# Shaping a nanobody against a SirA-like protein

The target is a putative SirA-like protein from Pseudomonadota, possibly one domain of it. The binder is a nanobody, numbered sequentially rather than by an antibody scheme.

Target: MTVDQNQKIDAEVNACGLHCPLPVLRLKKALSSLQSGQIVKVRVTDPQSVRDFAAFAKQAGHQMIEVRAQDGEWSVLIQKS

Starting binder: QVQLQESGGGLEQPGGSLRLSCATSGVDFELARMGWYRQAPGKQRELVATFSRGGRTDYADFVEGRFTISRDNAKNTVYLQMNGLRPEDTAVYYCHALFRDPDSGVKMHYWGQGTQVTVSS

A model of the two together, with the target as the first chain:
Amino acid sequence: MTVDQNQKIDAEVNACGLHCPLPVLRLKKALSSLQSGQIVKVRVTDPQSVRDFAAFAKQAGHQMIEVRAQDGEWSVLIQKS
Amino acid sequence: QVQLQESGGGLEQPGGSLRLSCATSGVDFELARMGWYRQAPGKQRELVATFSRGGRTDYADFVEGRFTISRDNAKNTVYLQMNGLRPEDTAVYYCHALFRDPDSGVKMHYWGQGTQVTVSS
């Protein structure tokens, strides 16, 4: 039996308490520092940000690979294309 | 909107029993892997039991046959029957749902708020 499988996280962004467009801007800034295939973890408390991340990743060609939700907080993993 | 709410925790003596419930909304049991996890203070959250989409149940080794996961599809509820409780079972127990979002294919993890189980020494 497995506990939550770990992903190698190359960057982490805390965007809790922020609203559009700030969480996406912080995500973009973090991604600019990463190489192709690297993964950023973004934490938010605004559920609209999760939808914004999905749209951004789709448009930019990145892959949103995982979303975790608990207690009004979302953690989103995005892999840079 | 997905919600998971655990209940049924409490204080018990060694050898006692508890039945945990996880009431769900927004979860399609035909598509989700349901599970129970626990976390003791200062420890990592660890898997206790899972109920897979195909009905297969799996348990962590430390369960040693003492716990049983089940579900009632009509009530959208998952259960954990806990027998033979030991002090080391003291932890917060979390309900977990794992499924792929049908539109995006993204792996979605939803957690409940947890229910405390305390077994006195």

The site comprises the target's N-terminal loop, strand residues Q63 to Q70 and a few neighbours. All structures and binding effects here come from computation, not experiment. Each step mutates the working design, the best so far.

## Step 1: V106W + Y110R

Q: These positions in the binder's CDR3 loop have no known contacts, since the starting design has no reliable pose. How would you describe the impact of V106W + Y110R on binding?

A: Negative, by prediction. With a bulkier ring and an added charge, the pose remains uncertain, so contacts offer no explanation.

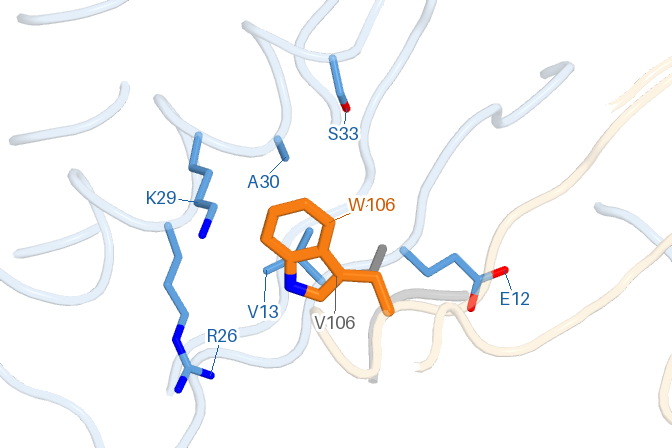
V106W near target V13, R26 and K29, old binder overlaid on the new pose, with old side chains gray, new ones orange and target residues blue. These views use one predicted model apiece and draw its polar contacts as dashes; the description keeps to bonds found in a majority of the models.

## Step 2: R33L + D58N + Y59W + Y110H

Q: Position 33 is in CDR1, and 58 and 59 are in CDR2, all without known partners. With R33L + D58N + Y59W + Y110H, would binding remain the same?

A: No, it is predicted to decrease. Two charges disappear, and no dependable pose emerges.

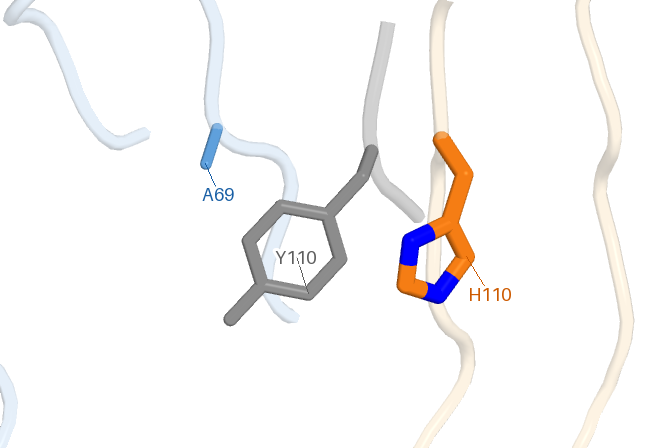
Y110H beside target A69.

## Step 3: R33Y + D58T + V106L + Y110K

Q: Again, the old residues have no established contacts. Is the effect of R33Y + D58T + V106L + Y110K on affinity positive, negative or null?

A: Negative, as computed. Placement remains unresolved, and so does the cause.

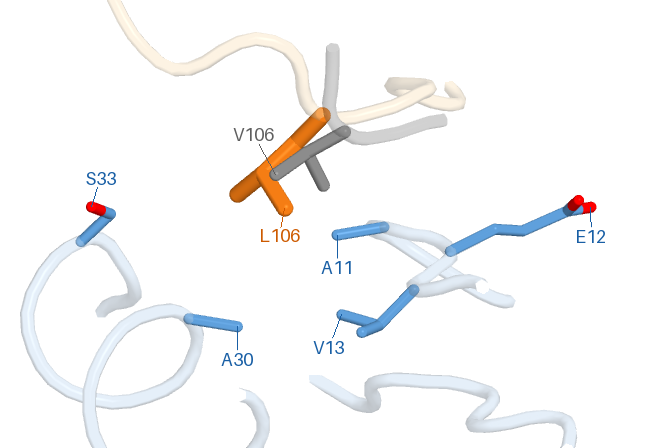
V106L near target V13, A30 and S33, old binder overlaid on the new pose.

## Step 4: D58N + Y110H

Q: This pair from step 2 replaces residues with no known partners. Is D58N + Y110H bad news for binding?

A: Yes, predicted binding falls, still without a trustworthy pose. The starting binder remains the working design.

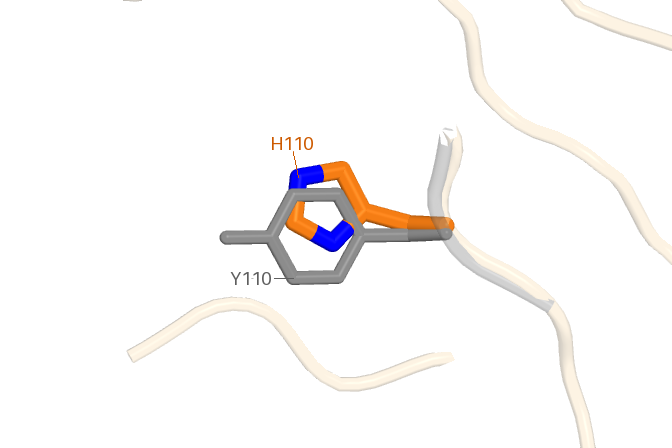
Y110H, old binder overlaid on the new pose, with no target residue close enough to draw.

## Step 5: K107R + H109R

Q: Neither CDR3 residue has an established contact. Does K107R + H109R give better affinity than the working design has?

A: Yes, far better predicted affinity, and this becomes the working design. A clear pose appears, with both arginines forming salt bridges to target E66. R107 also hydrogen-bonds to target Q7, while R109 lies against the like-charged target R68.

Backbone hydrogen bonds join R107 to target I65 and V67, and R109 to V67 and A69, as in a β-sheet. Charge attraction probably helps align the strands, though neither mutation is tested alone.

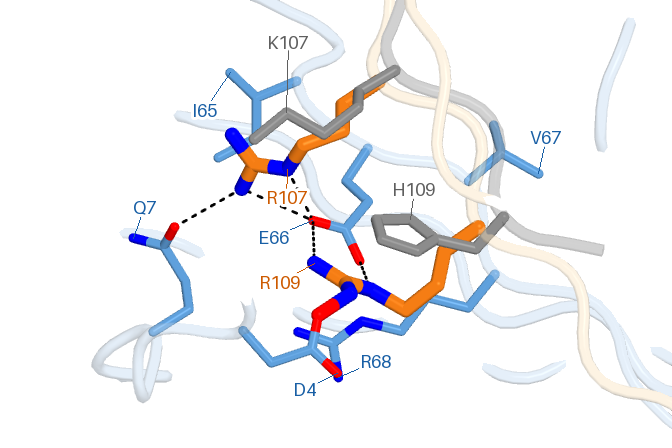
K107R + H109R with target Q7 and I65 through R68.

## Step 6: R107V + Y110I

Q: Binder R107 engages target Q7, E66 and the strand backbone, and Y110 rests on target A69. How would you describe the impact of R107V + Y110I?

A: Negative for predicted binding. The pose shifts. V107 keeps the backbone bonds and touches target V3 and E66, while I110 still meets A69. Valine cannot supply the salt bridge or the Q7 bond, which may outweigh contacts gained elsewhere.

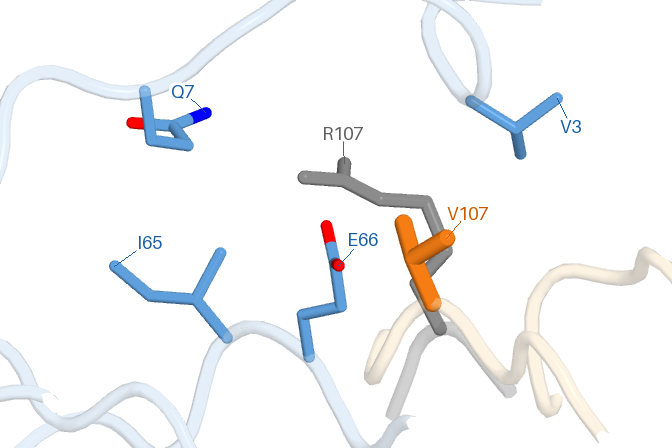
R107V with target V3, Q7, I65 and E66.

## Step 7: V106L + Y110F

Q: Binder V106 sits against target M64 and E66, and Y110 against A69. If V106L + Y110F were the only difference, would binding remain the same?

A: No, it is predicted to drop sharply, and the pose becomes unreliable. Both changes look conservative, but leucine lacks valine's strand-friendly β-branching and phenylalanine lacks tyrosine's hydroxyl. Either could matter.

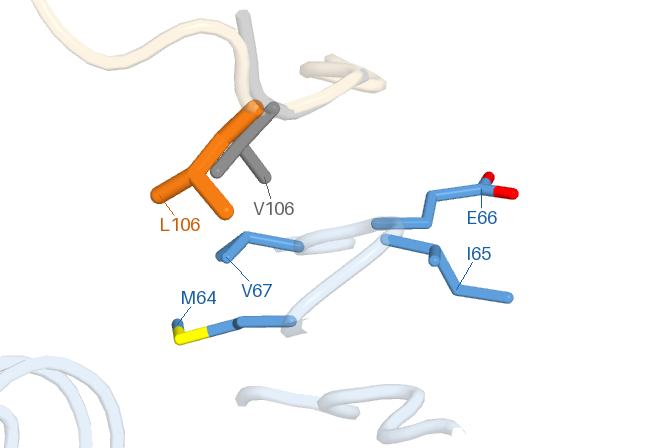
V106L with target M64 through V67.

## Step 8: R33Q + S104T + V106I + R109H

Q: Binder R33 touches target V3, S104 has no steady partner, V106 meets M64 and E66, and R109 pairs with the strand and E66. Is the effect of R33Q + S104T + V106I + R109H positive, negative or null?

A: Strongly negative for predicted affinity. No credible pose survives, and four simultaneous mutations obscure the cause.

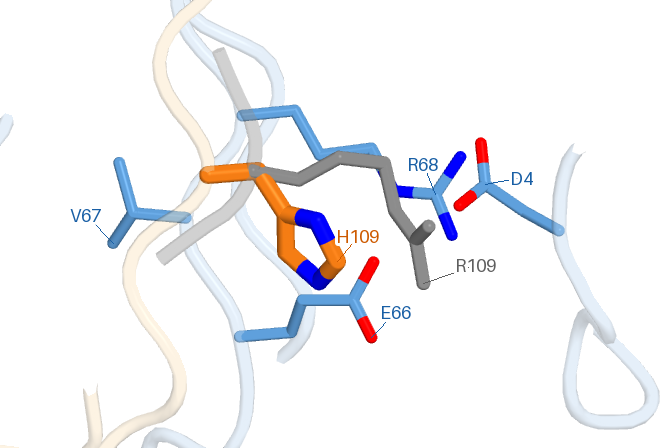
R109H with target D4, E66, V67 and R68.

## Step 9: L98E + R109E

Q: In CDR3, L98 grazes target V3, and R109 lies against target E66 and R68. Is L98E + R109E bad news for binding?

A: Yes, very bad news in the prediction. E109 keeps the backbone bonds and forms a salt bridge with R68, but now faces E66 with the same charge. E98 finds no steady partner, the pose shifts, and binder G112 loses its hydrogen bond to target Q70. Acids probably suit this patch poorly.

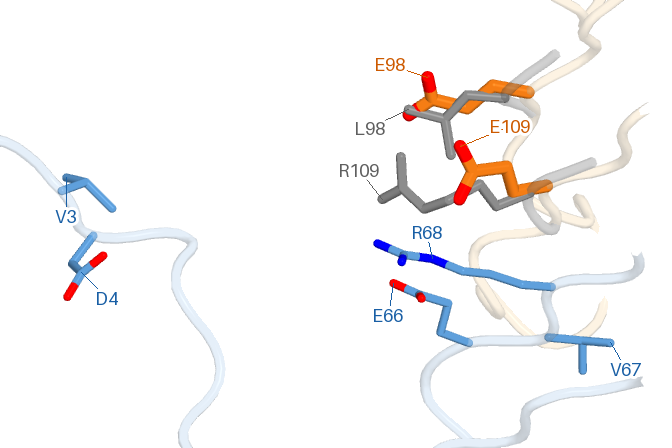
L98E + R109E with target V3, D4, E66 and R68.

## Step 10: Y59M + V106M + R109F + Y110M

Q: Binder Y59 has no steady contact, while V106, R109 and Y110 line the target strand from M64 to A69. Does Y59M + V106M + R109F + Y110M improve affinity?

A: No, computed affinity is far poorer, with no reliable pose. A nonpolar ring between target E66 and R68 may be a mismatch, but the other mutations could be responsible.

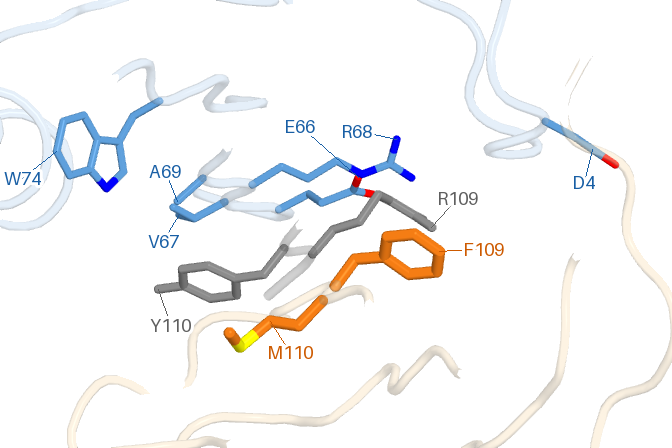
R109F + Y110M with target E66, R68, A69 and W74.

## Step 11: A32L + L98F + M108F + R109H

Q: A32 in CDR1 has no steady partner. Binder L98 brushes target V3, M108 rests on V67, and R109 bridges to E66 beside R68. How would you describe the impact of A32L + L98F + M108F + R109H?

A: Strongly positive for predicted binding, and this becomes the working design. In a shifted pose, F98 reaches target M1, F108 covers V67, and binder Q1 meets target P47. L32 makes no steady contact. H109 keeps the backbone bonds and nestles against target V3, E66 and R68, without a salt bridge.

The phenylalanines plausibly bury more nonpolar surface, and histidine may ease repulsion from R68, although binder R45 now approaches that charge. R109H also appears in step 8, so its companions evidently matter.

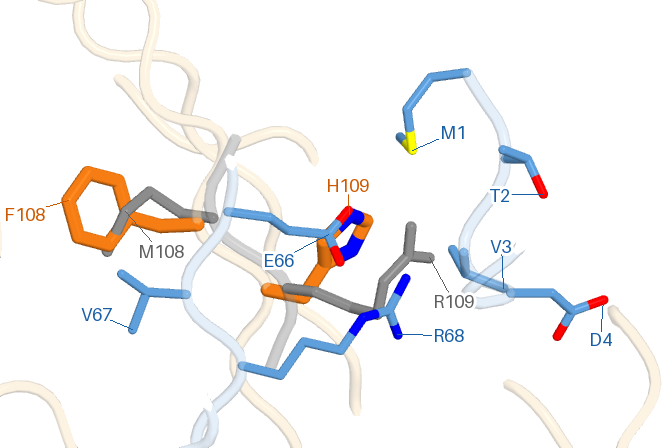
M108F + R109H with target V3, E66, V67 and R68.

## Step 12: V106F + Y110Q

Q: Binder V106 contacts target M64 and E66, and Y110 contacts A69. With V106F + Y110Q, would binding remain the same?

A: No, a large decrease is expected. F106 spreads across target M64 to V67, and Q110 still touches A69, but binder Q1 leaves target P47 and binder H96 leaves V3. Extra local contact may come at the expense of overall fit.

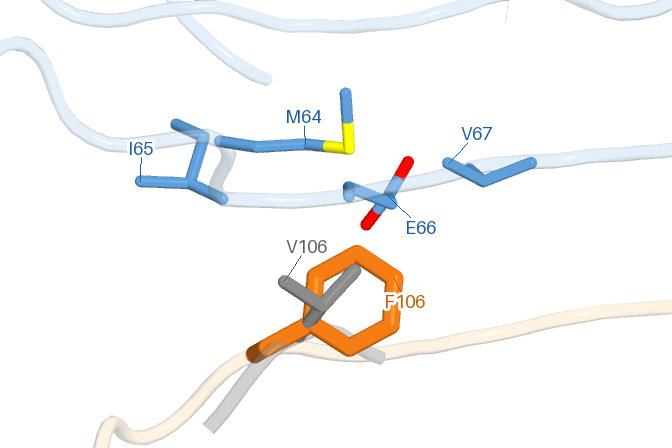
V106F with target M64 through V67.

## Step 13: F98H + Y110E

Q: Binder F98 lies on target M1, and Y110 on A69. Is the effect of F98H + Y110E positive, negative or null?

A: Heavily negative for modelled affinity. H98 loses steady contact and E110 only skims A69. Binder H109 gains a hydrogen bond to target E66, but the Q1–P47 and G112–Q70 binder–target contacts vanish. Polar replacements probably cover nonpolar M1 and A69 less well.

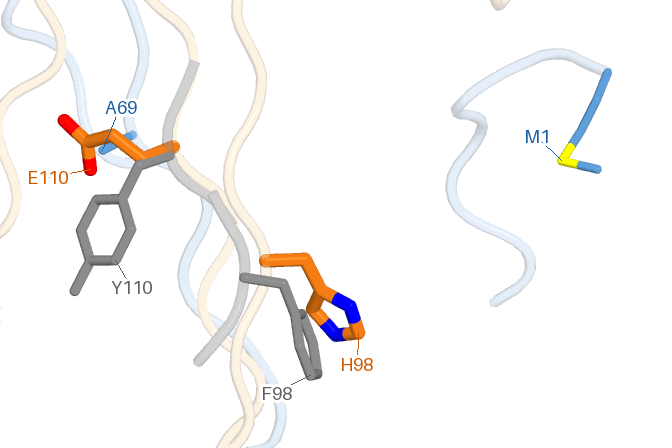
F98H + Y110E with target M1 and A69.

## Step 14: R107F + H109V

Q: Binder R107 and H109 both bond to the target backbone and meet E66, R107 through a salt bridge. Is R107F + H109V bad news for binding?

A: Yes, predicted binding falls steeply and the pose is no longer dependable. Neither new side chain can hydrogen-bond to E66, a likely reason.

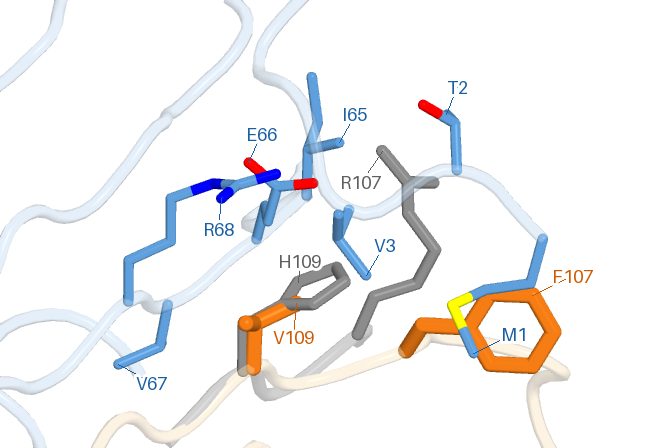
R107F + H109V overlaid on the earlier pose, with target V3 and I65 through R68.

## Step 15: F98Y + G105S + R107E + F108W

Q: Binder F98 touches target M1, G105 grazes I65, R107 pairs with E66, and F108 covers V67. Does F98Y + G105S + R107E + F108W improve affinity?

A: No, predicted affinity is much poorer, and placement becomes uncertain. E107 would turn attraction to E66 into repulsion, though the three enlarged residues may contribute.

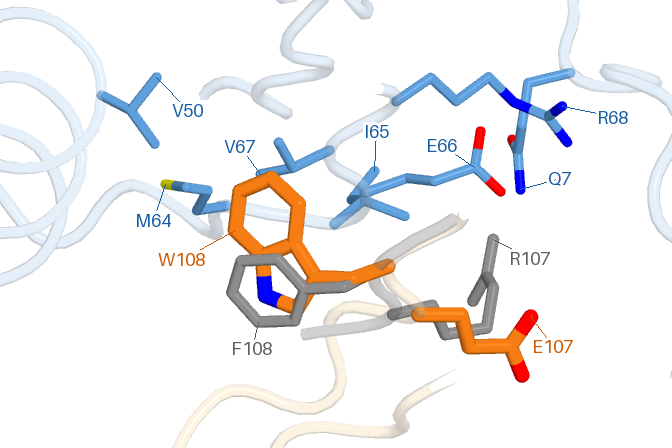
R107E + F108W overlaid on the earlier pose, with target Q7, E66 and V67.

## Step 16: H96I + H109Q

Q: Both CDR3 histidines touch target V3, and H109 also meets E66 and R68. How would you describe the impact of H96I + H109Q?

A: Negative, according to the prediction. I96 stays on V3. Q109 keeps the strand pairing and adds hydrogen bonds to target E66, R68 and the V3 backbone, while binder Q1 loses target P47. These contacts do not readily explain the decline.

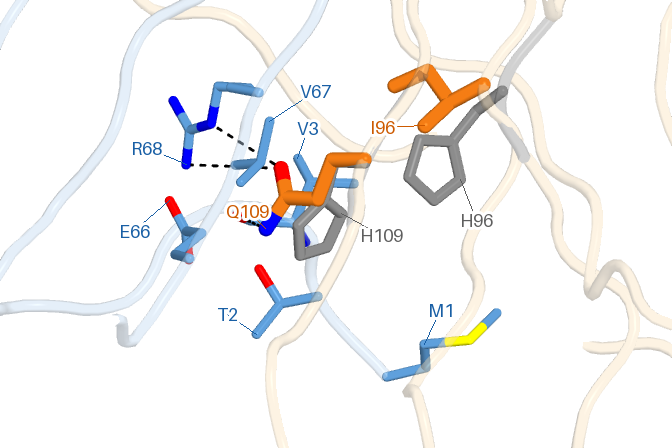
H96I + H109Q with target V3, E66 and R68.

## Step 17: R33I + G105Y

Q: Binder R33 rests on target M1, and G105 lightly touches I65. With R33I + G105Y, would binding remain the same?

A: No, computed binding decreases greatly. I33 has no steady partner, and Y105 still only grazes I65. Binder F98 moves from target M1 to V3, which binder Y37 and H96 release. Disturbed packing around the target's N-terminus is a plausible cause.

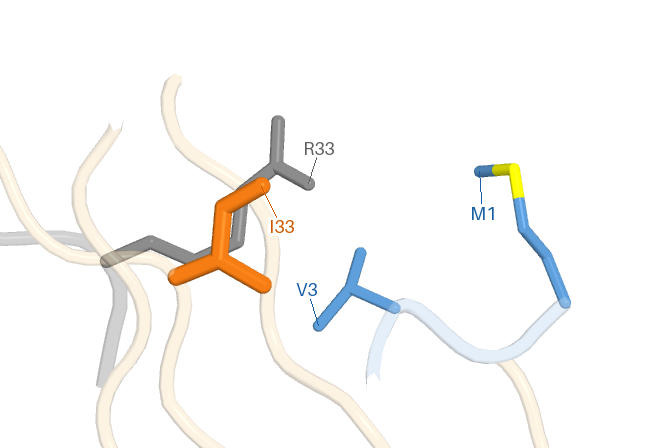
R33I with target M1 and V3.

## What this target wants

The best design comes from step 11. It carries A32L + L98F + K107R + M108F, with position 109 back at its original histidine, and is predicted to bind far better than the start.

Final binder: QVQLQESGGGLEQPGGSLRLSCATSGVDFELLRMGWYRQAPGKQRELVATFSRGGRTDYADFVEGRFTISRDNAKNTVYLQMNGLRPEDTAVYYCHAFFRDPDSGVRFHYWGQGTQVTVSS

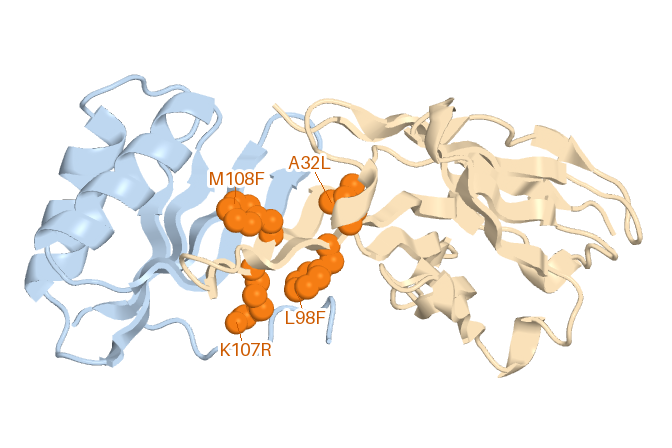
The final complex, target pale blue and binder pale orange, with side chains differing from the start as orange spheres.

The predictions favor a CDR3 that pairs backbone to backbone with the target strand, through binder positions 107 and 109 and framework W111. Framework G112 and Q113 continue with hydrogen bonds to target Q70 and D71.

Along this strand, they favor compact valine at 106, arginine at 107 for target E66, phenylalanine at 108 over V67, histidine at 109 between E66 and R68, and tyrosine at 110 on A69. Around the target's N-terminus, binder R33 and F98 cover M1, while Y37 and H96 pack against V3.

They disfavor acids facing E66, nonpolar replacements at 107 and 109, larger residues at 106, and losing the rings at 98 and 110. Because every step combines mutations, these single-position preferences remain inferences.